# Side-chain edits in a minibinder against a flavin reductase like protein

The target is a bacterial flavin reductase like domain-containing protein.

Target sequence: MMKIHNLPEAYAKVHLPSKVAMAVTVKPDGNFNLITLEWFMRTSIAPPMFAISIGHSRYSYDCLQDNRYFNLVFPGSTQKQLLTLAGSQSGRDVDKFSAGQVSSFPGKLKKLPILKDAVACFECEVLSQVKSGDHTIFVGEVKYSWSNDDEDLFFFPKKAD

Starting minibinder: GYNIDKVFDFEGGDFFDELKKLIMKYAKSQGIEIDNPKQHFEVMNKVLNVVTTEDYEKLKKKDPELAKEILDWYKEYFPEDEQ

However plausible they seem, all structures and binding effects described here are computed predictions, not measurements.

## Phe16Leu

Binder Phe16, in helix 1, rests against target Thr36, Leu83, Thr84, Gly87 and Ser88. With leucine in its place, the mutant ranks worse than the starting design, so phenylalanine stays.

The mutant cannot be placed reliably on the target, leaving its contacts unknown. Leucine is also hydrophobic, which suggests that this patch needs the size or flat shape of the ring.

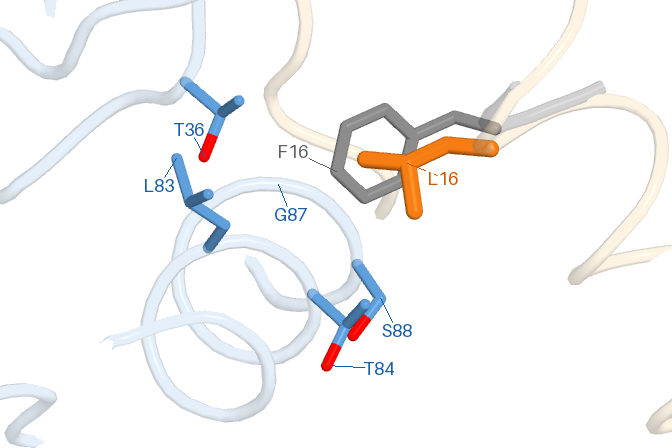
Phe16Leu, with the old side chain in gray, the new one in orange, and target Thr36, Leu83, Thr84, Gly87 and Ser88 in blue. Here and below, any dashes link polar atoms that lie close in one sampled model; the text follows the consensus of the predictions, so the two can differ.

## Phe10Tyr

This edit adds a hydroxyl to binder Phe10, a loop residue that touches target Thr36 and Gly87 and hydrogen-bonds through its backbone to Arg58. The predicted effect is positive, and the mutant becomes the best design so far.

Tyrosine makes the same contacts as phenylalanine, so they do not explain the gain.

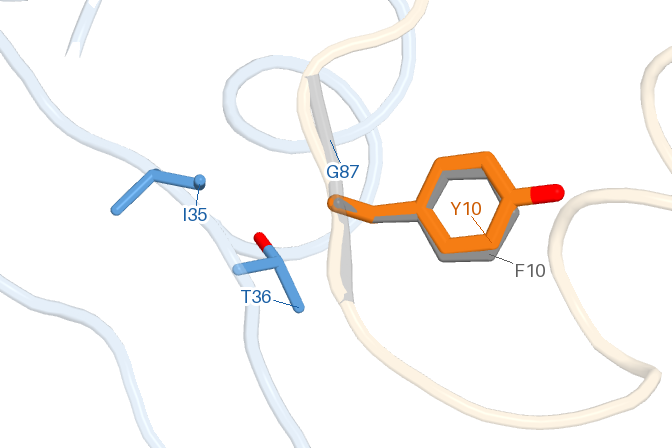
Phe10Tyr beside target Ile35, Thr36 and Gly87.

## Gly12Arg and Phe16Asn

Binder Gly12, in a loop, only grazes target Glu38 and Trp39, while Phe16 now lies against target Thr36, Thr84 and Gly87. The double mutant ranks far lower than the best design so far, and neither edit is kept.

No dependable model of the complex emerges. A small polar asparagine may be a poor substitute for the ring, and arginine may crowd the loop, but their effects cannot be separated.

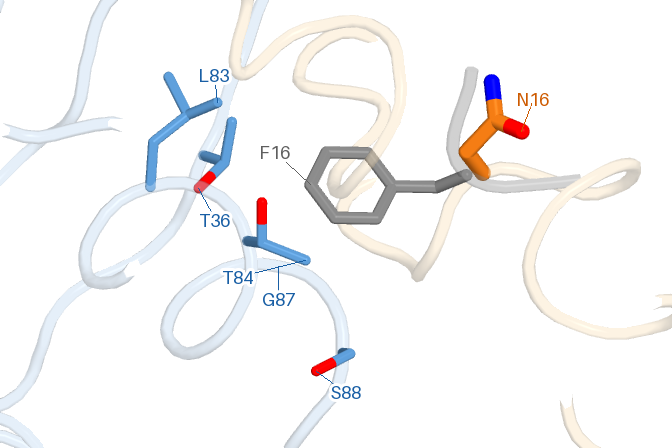
Phe16Asn, with the mutant laid onto the earlier design's pose, near target Thr36, Leu83, Thr84, Gly87 and Ser88.

## Tyr77Ile

In helix 4, binder Tyr77 leans on target Leu16 and Phe156. Substituting isoleucine is expected to reduce affinity, and tyrosine stays.

Ile77 meets target Phe154 instead. Elsewhere, binder Leu19 reaches target Thr84, binder Phe41 reaches target Ala99, and binder Leu48 loses target Gln81. The new contacts apparently do not replace what a broad aromatic ring offers.

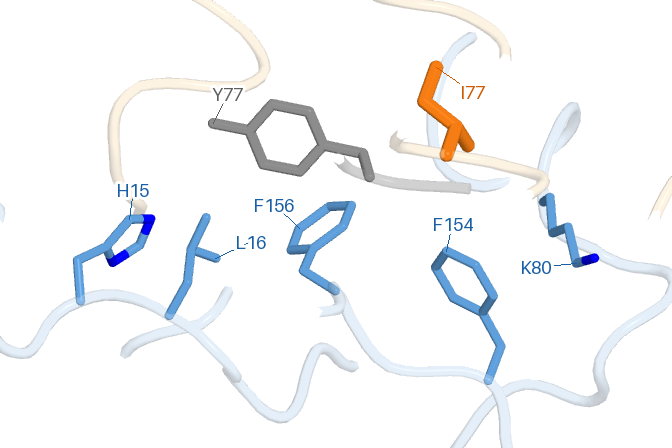
Tyr77Ile among target His15, Leu16, Lys80, Phe154 and Phe156.

## Asp35Thr and Glu76Gln

Binder Asp35 sits in a loop with no lasting target contact. Binder Glu76, in helix 4, hydrogen-bonds to target His15 and touches Leu16. Together the edits are predicted to be helpful, and both are carried forward.

Thr35 still has no regular partner. Gln76 hydrogen-bonds to the backbone of target Pro157, Lys158 and Ala160 and lies against Lys159, while binder Tyr77 loses target Leu16. Unlike a carboxylate, an amide can donate hydrogen bonds to backbone carbonyls. That may matter here, though neither edit is tested alone.

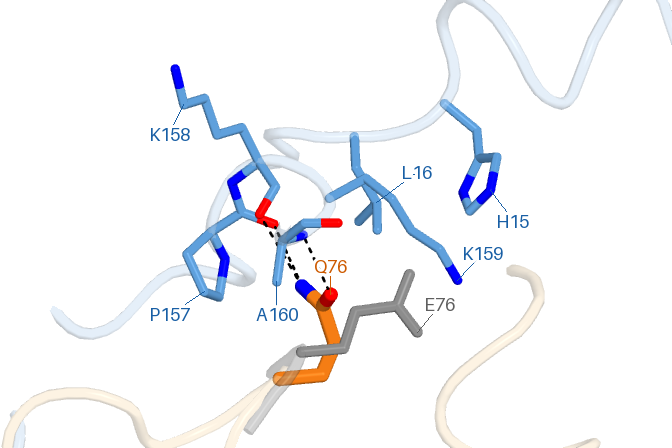
Glu76Gln with target His15, Leu16 and Pro157 through Ala160.

## Asp9Glu

Binder loop residue Asp9 touches target Ile35, pairs its backbone with those of Thr36 and Gly87, and forms a salt bridge with Lys96. Lengthened by one methylene, it gives a mutant that ranks higher and becomes the best design so far.

Glu9 keeps the Ile35 and Gly87 contacts, but its salt bridge is to target Arg92. It also touches target Arg58, Tyr59, Gln89 and Ser90 and hydrogen-bonds to the Tyr59 backbone. Binder Tyr77 regains target Leu16. The extra reach probably lets the same charge find better partners.

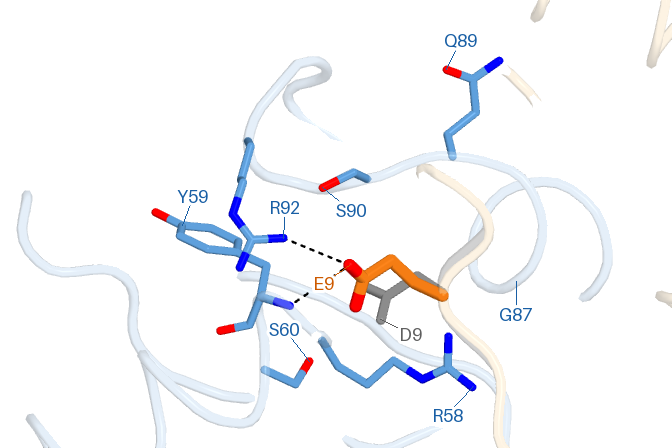
Asp9Glu near target Arg58, Tyr59, Gly87, Gln89, Ser90 and Arg92.

## Phe41Ile

Binder Phe41, in helix 2, contacts target Leu85. Isoleucine here is expected to enhance affinity, and the edit joins the best design so far.

Ile41 keeps Leu85 and adds target Gln89 and Val94, and binder Pro37 also reaches Val94. Meanwhile, binder Phe8 loses its backbone hydrogen bond to target Arg58, and binder Glu9 loses target Ile35 and Gln89. A compact, branched side chain may let helix 2 settle more snugly than a ring does.

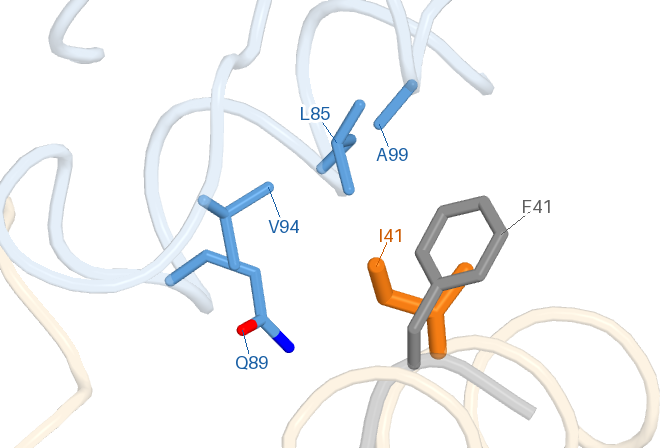
Phe41Ile beside target Leu85, Gln89, Val94 and Ala99.

## Glu9Gln and Phe16Asn

Binder Glu9 now touches target Arg58 and hydrogen-bonds to Ser90 and the backbones of Tyr59 and Gly87. Binder Phe16 covers target Thr36, Thr84 and Gly87. The predicted effect of turning both into amides is strongly negative, and the pair is dropped.

Gln9 retains most contacts and adds target Ile35, but lacks the charge and the Ser90 hydrogen bond. Asn16 merely brushes Gly87. Binder Tyr10 gains target Thr36 and Glu38, while binder Glu11 lies less closely against target His135. Losing the ring is a plausible cause, consistent with the other edits at position 16, but Gln9 may contribute.

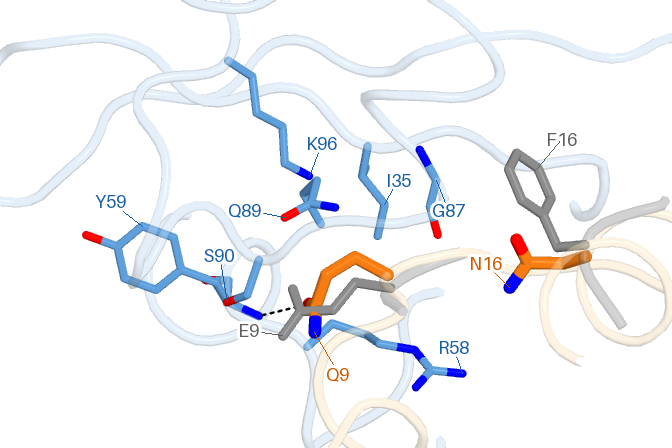
Glu9Gln and Phe16Asn, with target residues including Ile35, Arg58, Tyr59, Gly87 and Ser90.

## Phe15Tyr

Binder Phe15, in helix 1, sits against target Thr84 and Phe156. Adding a hydroxyl is predicted to be harmless but brings no clear gain, so phenylalanine remains.

Tyr15 keeps both contacts and hydrogen-bonds to Thr84, while binder Ile41 loses target Val94. The new bond may only offset that loss, or the cost of taking the hydroxyl out of water.

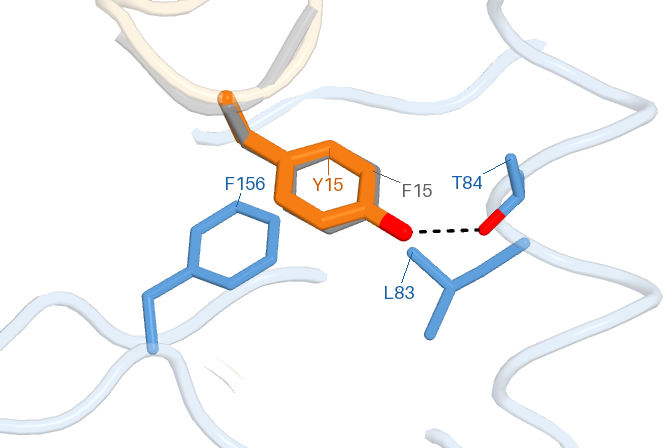
Phe15Tyr next to target Leu83, Thr84 and Phe156.

## Phe8Leu

Binder Phe8 lies in a loop, against target Ser88. The leucine mutant ranks lower and is set aside.

Leu8 still touches Ser88 and gains a backbone hydrogen bond to target Arg58. Its neighbor Glu9 trades target Ser90 for Asn33, Ile35 and Thr36. The ring may therefore help position the loop, beyond making its own contact.

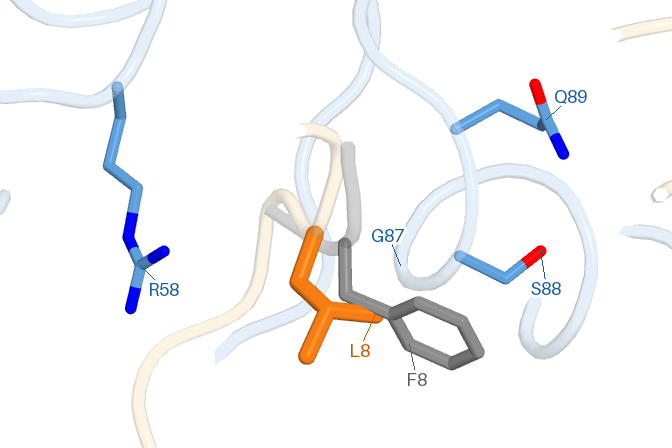
Phe8Leu with target Arg58, Gly87, Ser88 and Gln89.

## Met44Arg

From helix 2, binder Met44 presses against target Thr84 and Leu85. Arginine is predicted to be harmful, so methionine is retained.

Arg44 keeps Leu85 and hydrogen-bonds to target Ser88 and Gln89, but leaves Thr84. Other contacts shift too: binder Glu9 gains target Asn33 and Ile35 but loses its Ser90 hydrogen bond, and binder Pro37 loses target Val94. The new polar bonds probably do not repay placing a charge where a nonpolar side chain fits.

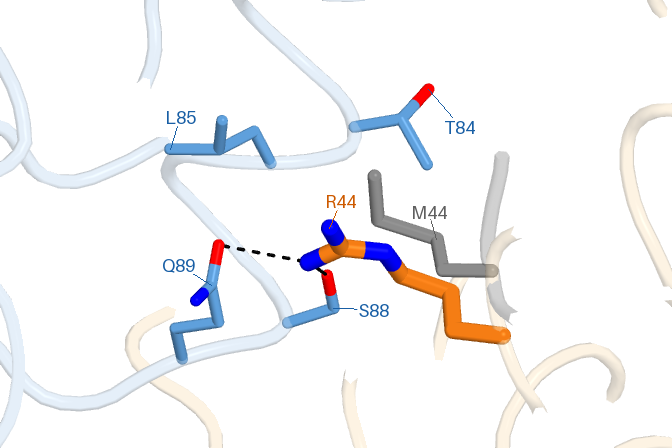
Met44Arg beside target Thr84, Leu85, Ser88 and Gln89.

## Gln76Asp and Tyr77Val

In helix 4, binder Gln76 hydrogen-bonds to the backbone of target Pro157, Lys158 and Ala160, and binder Tyr77 contacts target Leu16 and Phe156. With both shortened, the mutant ranks worse, and the best design so far stands.

Asp76 still touches target Lys159 but makes none of those hydrogen bonds, and Val77 only skims target Phe154 and Pro157. Binder Leu19 gains target Thr84. The missing amide, the missing ring or both could explain the decline.

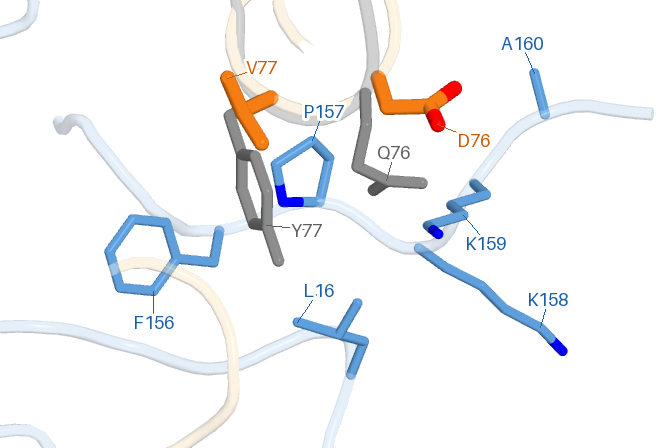
Gln76Asp and Tyr77Val near target Leu16 and Phe156 through Ala160.

## Tyr74Phe

Binder Tyr74, also in helix 4, hydrogen-bonds to target Lys80. Removing its hydroxyl leaves the ranking about the same, and the edit is not adopted.

Phe74 loses the bond and hardly reaches Lys80. This suggests that the bond contributes little, perhaps because water serves the lysine equally well.

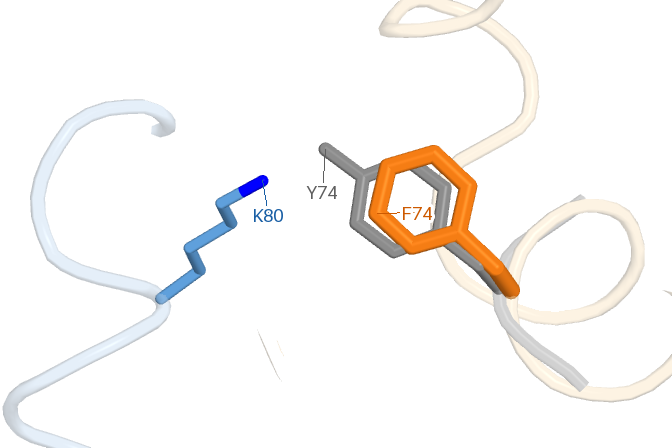
Tyr74Phe and target Lys80.

## Glu9Lys

This edit reverses the charge of binder Glu9, which contacts target Arg58, Tyr59, Gly87 and Ser90. It is expected to reduce affinity greatly, so glutamate stays.

Lys9 makes only a backbone hydrogen bond to Arg58. Its neighbors loosen as well: binder Val7 loses its backbone pairing with target Ser90, and binder Tyr10 loses target Arg58 and Gly87. Repulsion from the nearby target arginines probably dislodges this part of the loop.

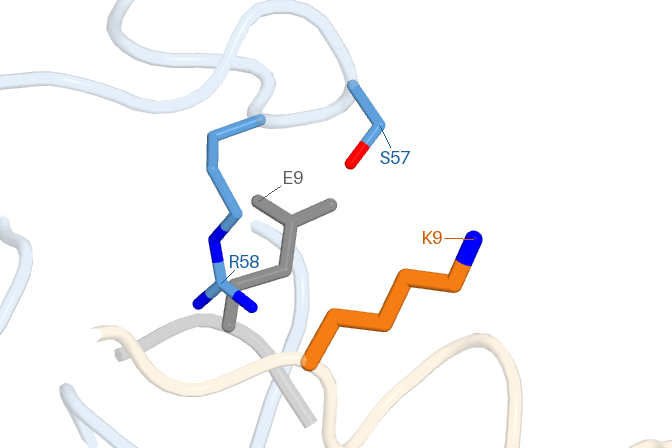
Glu9Lys, with the old binder laid onto the new pose, near target Ser57 and Arg58.

## Phe8Leu and Phe15Leu

Binder Phe8 touches target Ser88 from its loop, and binder Phe15 touches target Thr84 and Phe156 from helix 1. The mutant with leucine at both sites ranks far worse and is discarded.

Leu8 makes a backbone hydrogen bond to target Arg58 but loses Ser88, and Leu15 keeps only Phe156. Among other shifts, binder Glu9 loses target Ser90 and binder Asp14 loses target His15. Since Phe8Leu alone has a smaller predicted cost, Phe15Leu probably adds to the harm, at least in this combination.

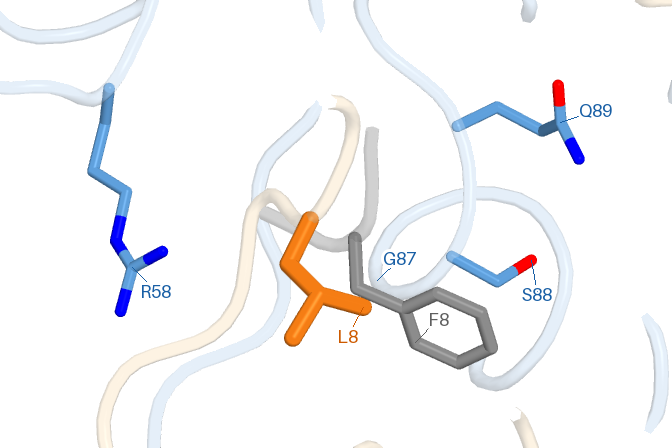
Phe8Leu in the double mutant, with target Arg58, Gly87, Ser88 and Gln89.

## The best design overall

The top-ranked design carries Asp9Glu, Phe10Tyr, Asp35Thr, Phe41Ile and Glu76Gln. It ranks far better than the start, and its interface is predicted with confidence.

Final sequence: GYNIDKVFEYEGGDFFDELKKLIMKYAKSQGIEITNPKQHIEVMNKVLNVVTTEDYEKLKKKDPELAKEILDWYKQYFPEDEQ

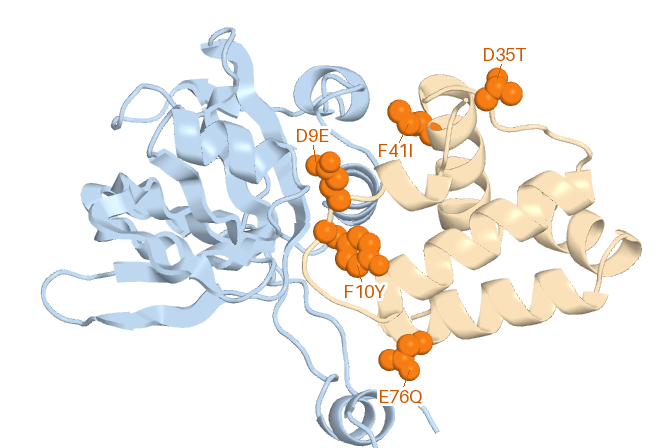
The whole final complex, with the target in pale blue, the binder in pale orange, and side chains that differ from the start as orange spheres.

## What this target wants from a binder

The predictions favor a binder loop, residues 7 to 13, that hydrogen-bonds to the target backbone and brings acidic side chains near target Arg58. Glutamate is preferred at position 9, over aspartate and especially lysine. Binder Glu11, though never edited, contacts the target extensively, including a salt bridge to Arg58. Phenylalanine outranks leucine at position 8, and tyrosine outranks phenylalanine at 10.

Against the target helix around Thr84 and Leu85, the predictions favor nonpolar side chains of suitable shape: phenylalanine at binder position 16, phenylalanine or tyrosine at 15, isoleucine at 41 and methionine at 44. Near the target's C-terminus, they favor tyrosine at binder position 77 and, less certainly, glutamine at 76. The hydroxyl at 74 appears optional.

The predictions argue against a positive charge at binder positions 9 and 44, and against trading the rings at 8, 16, 77 and probably 15 for smaller side chains.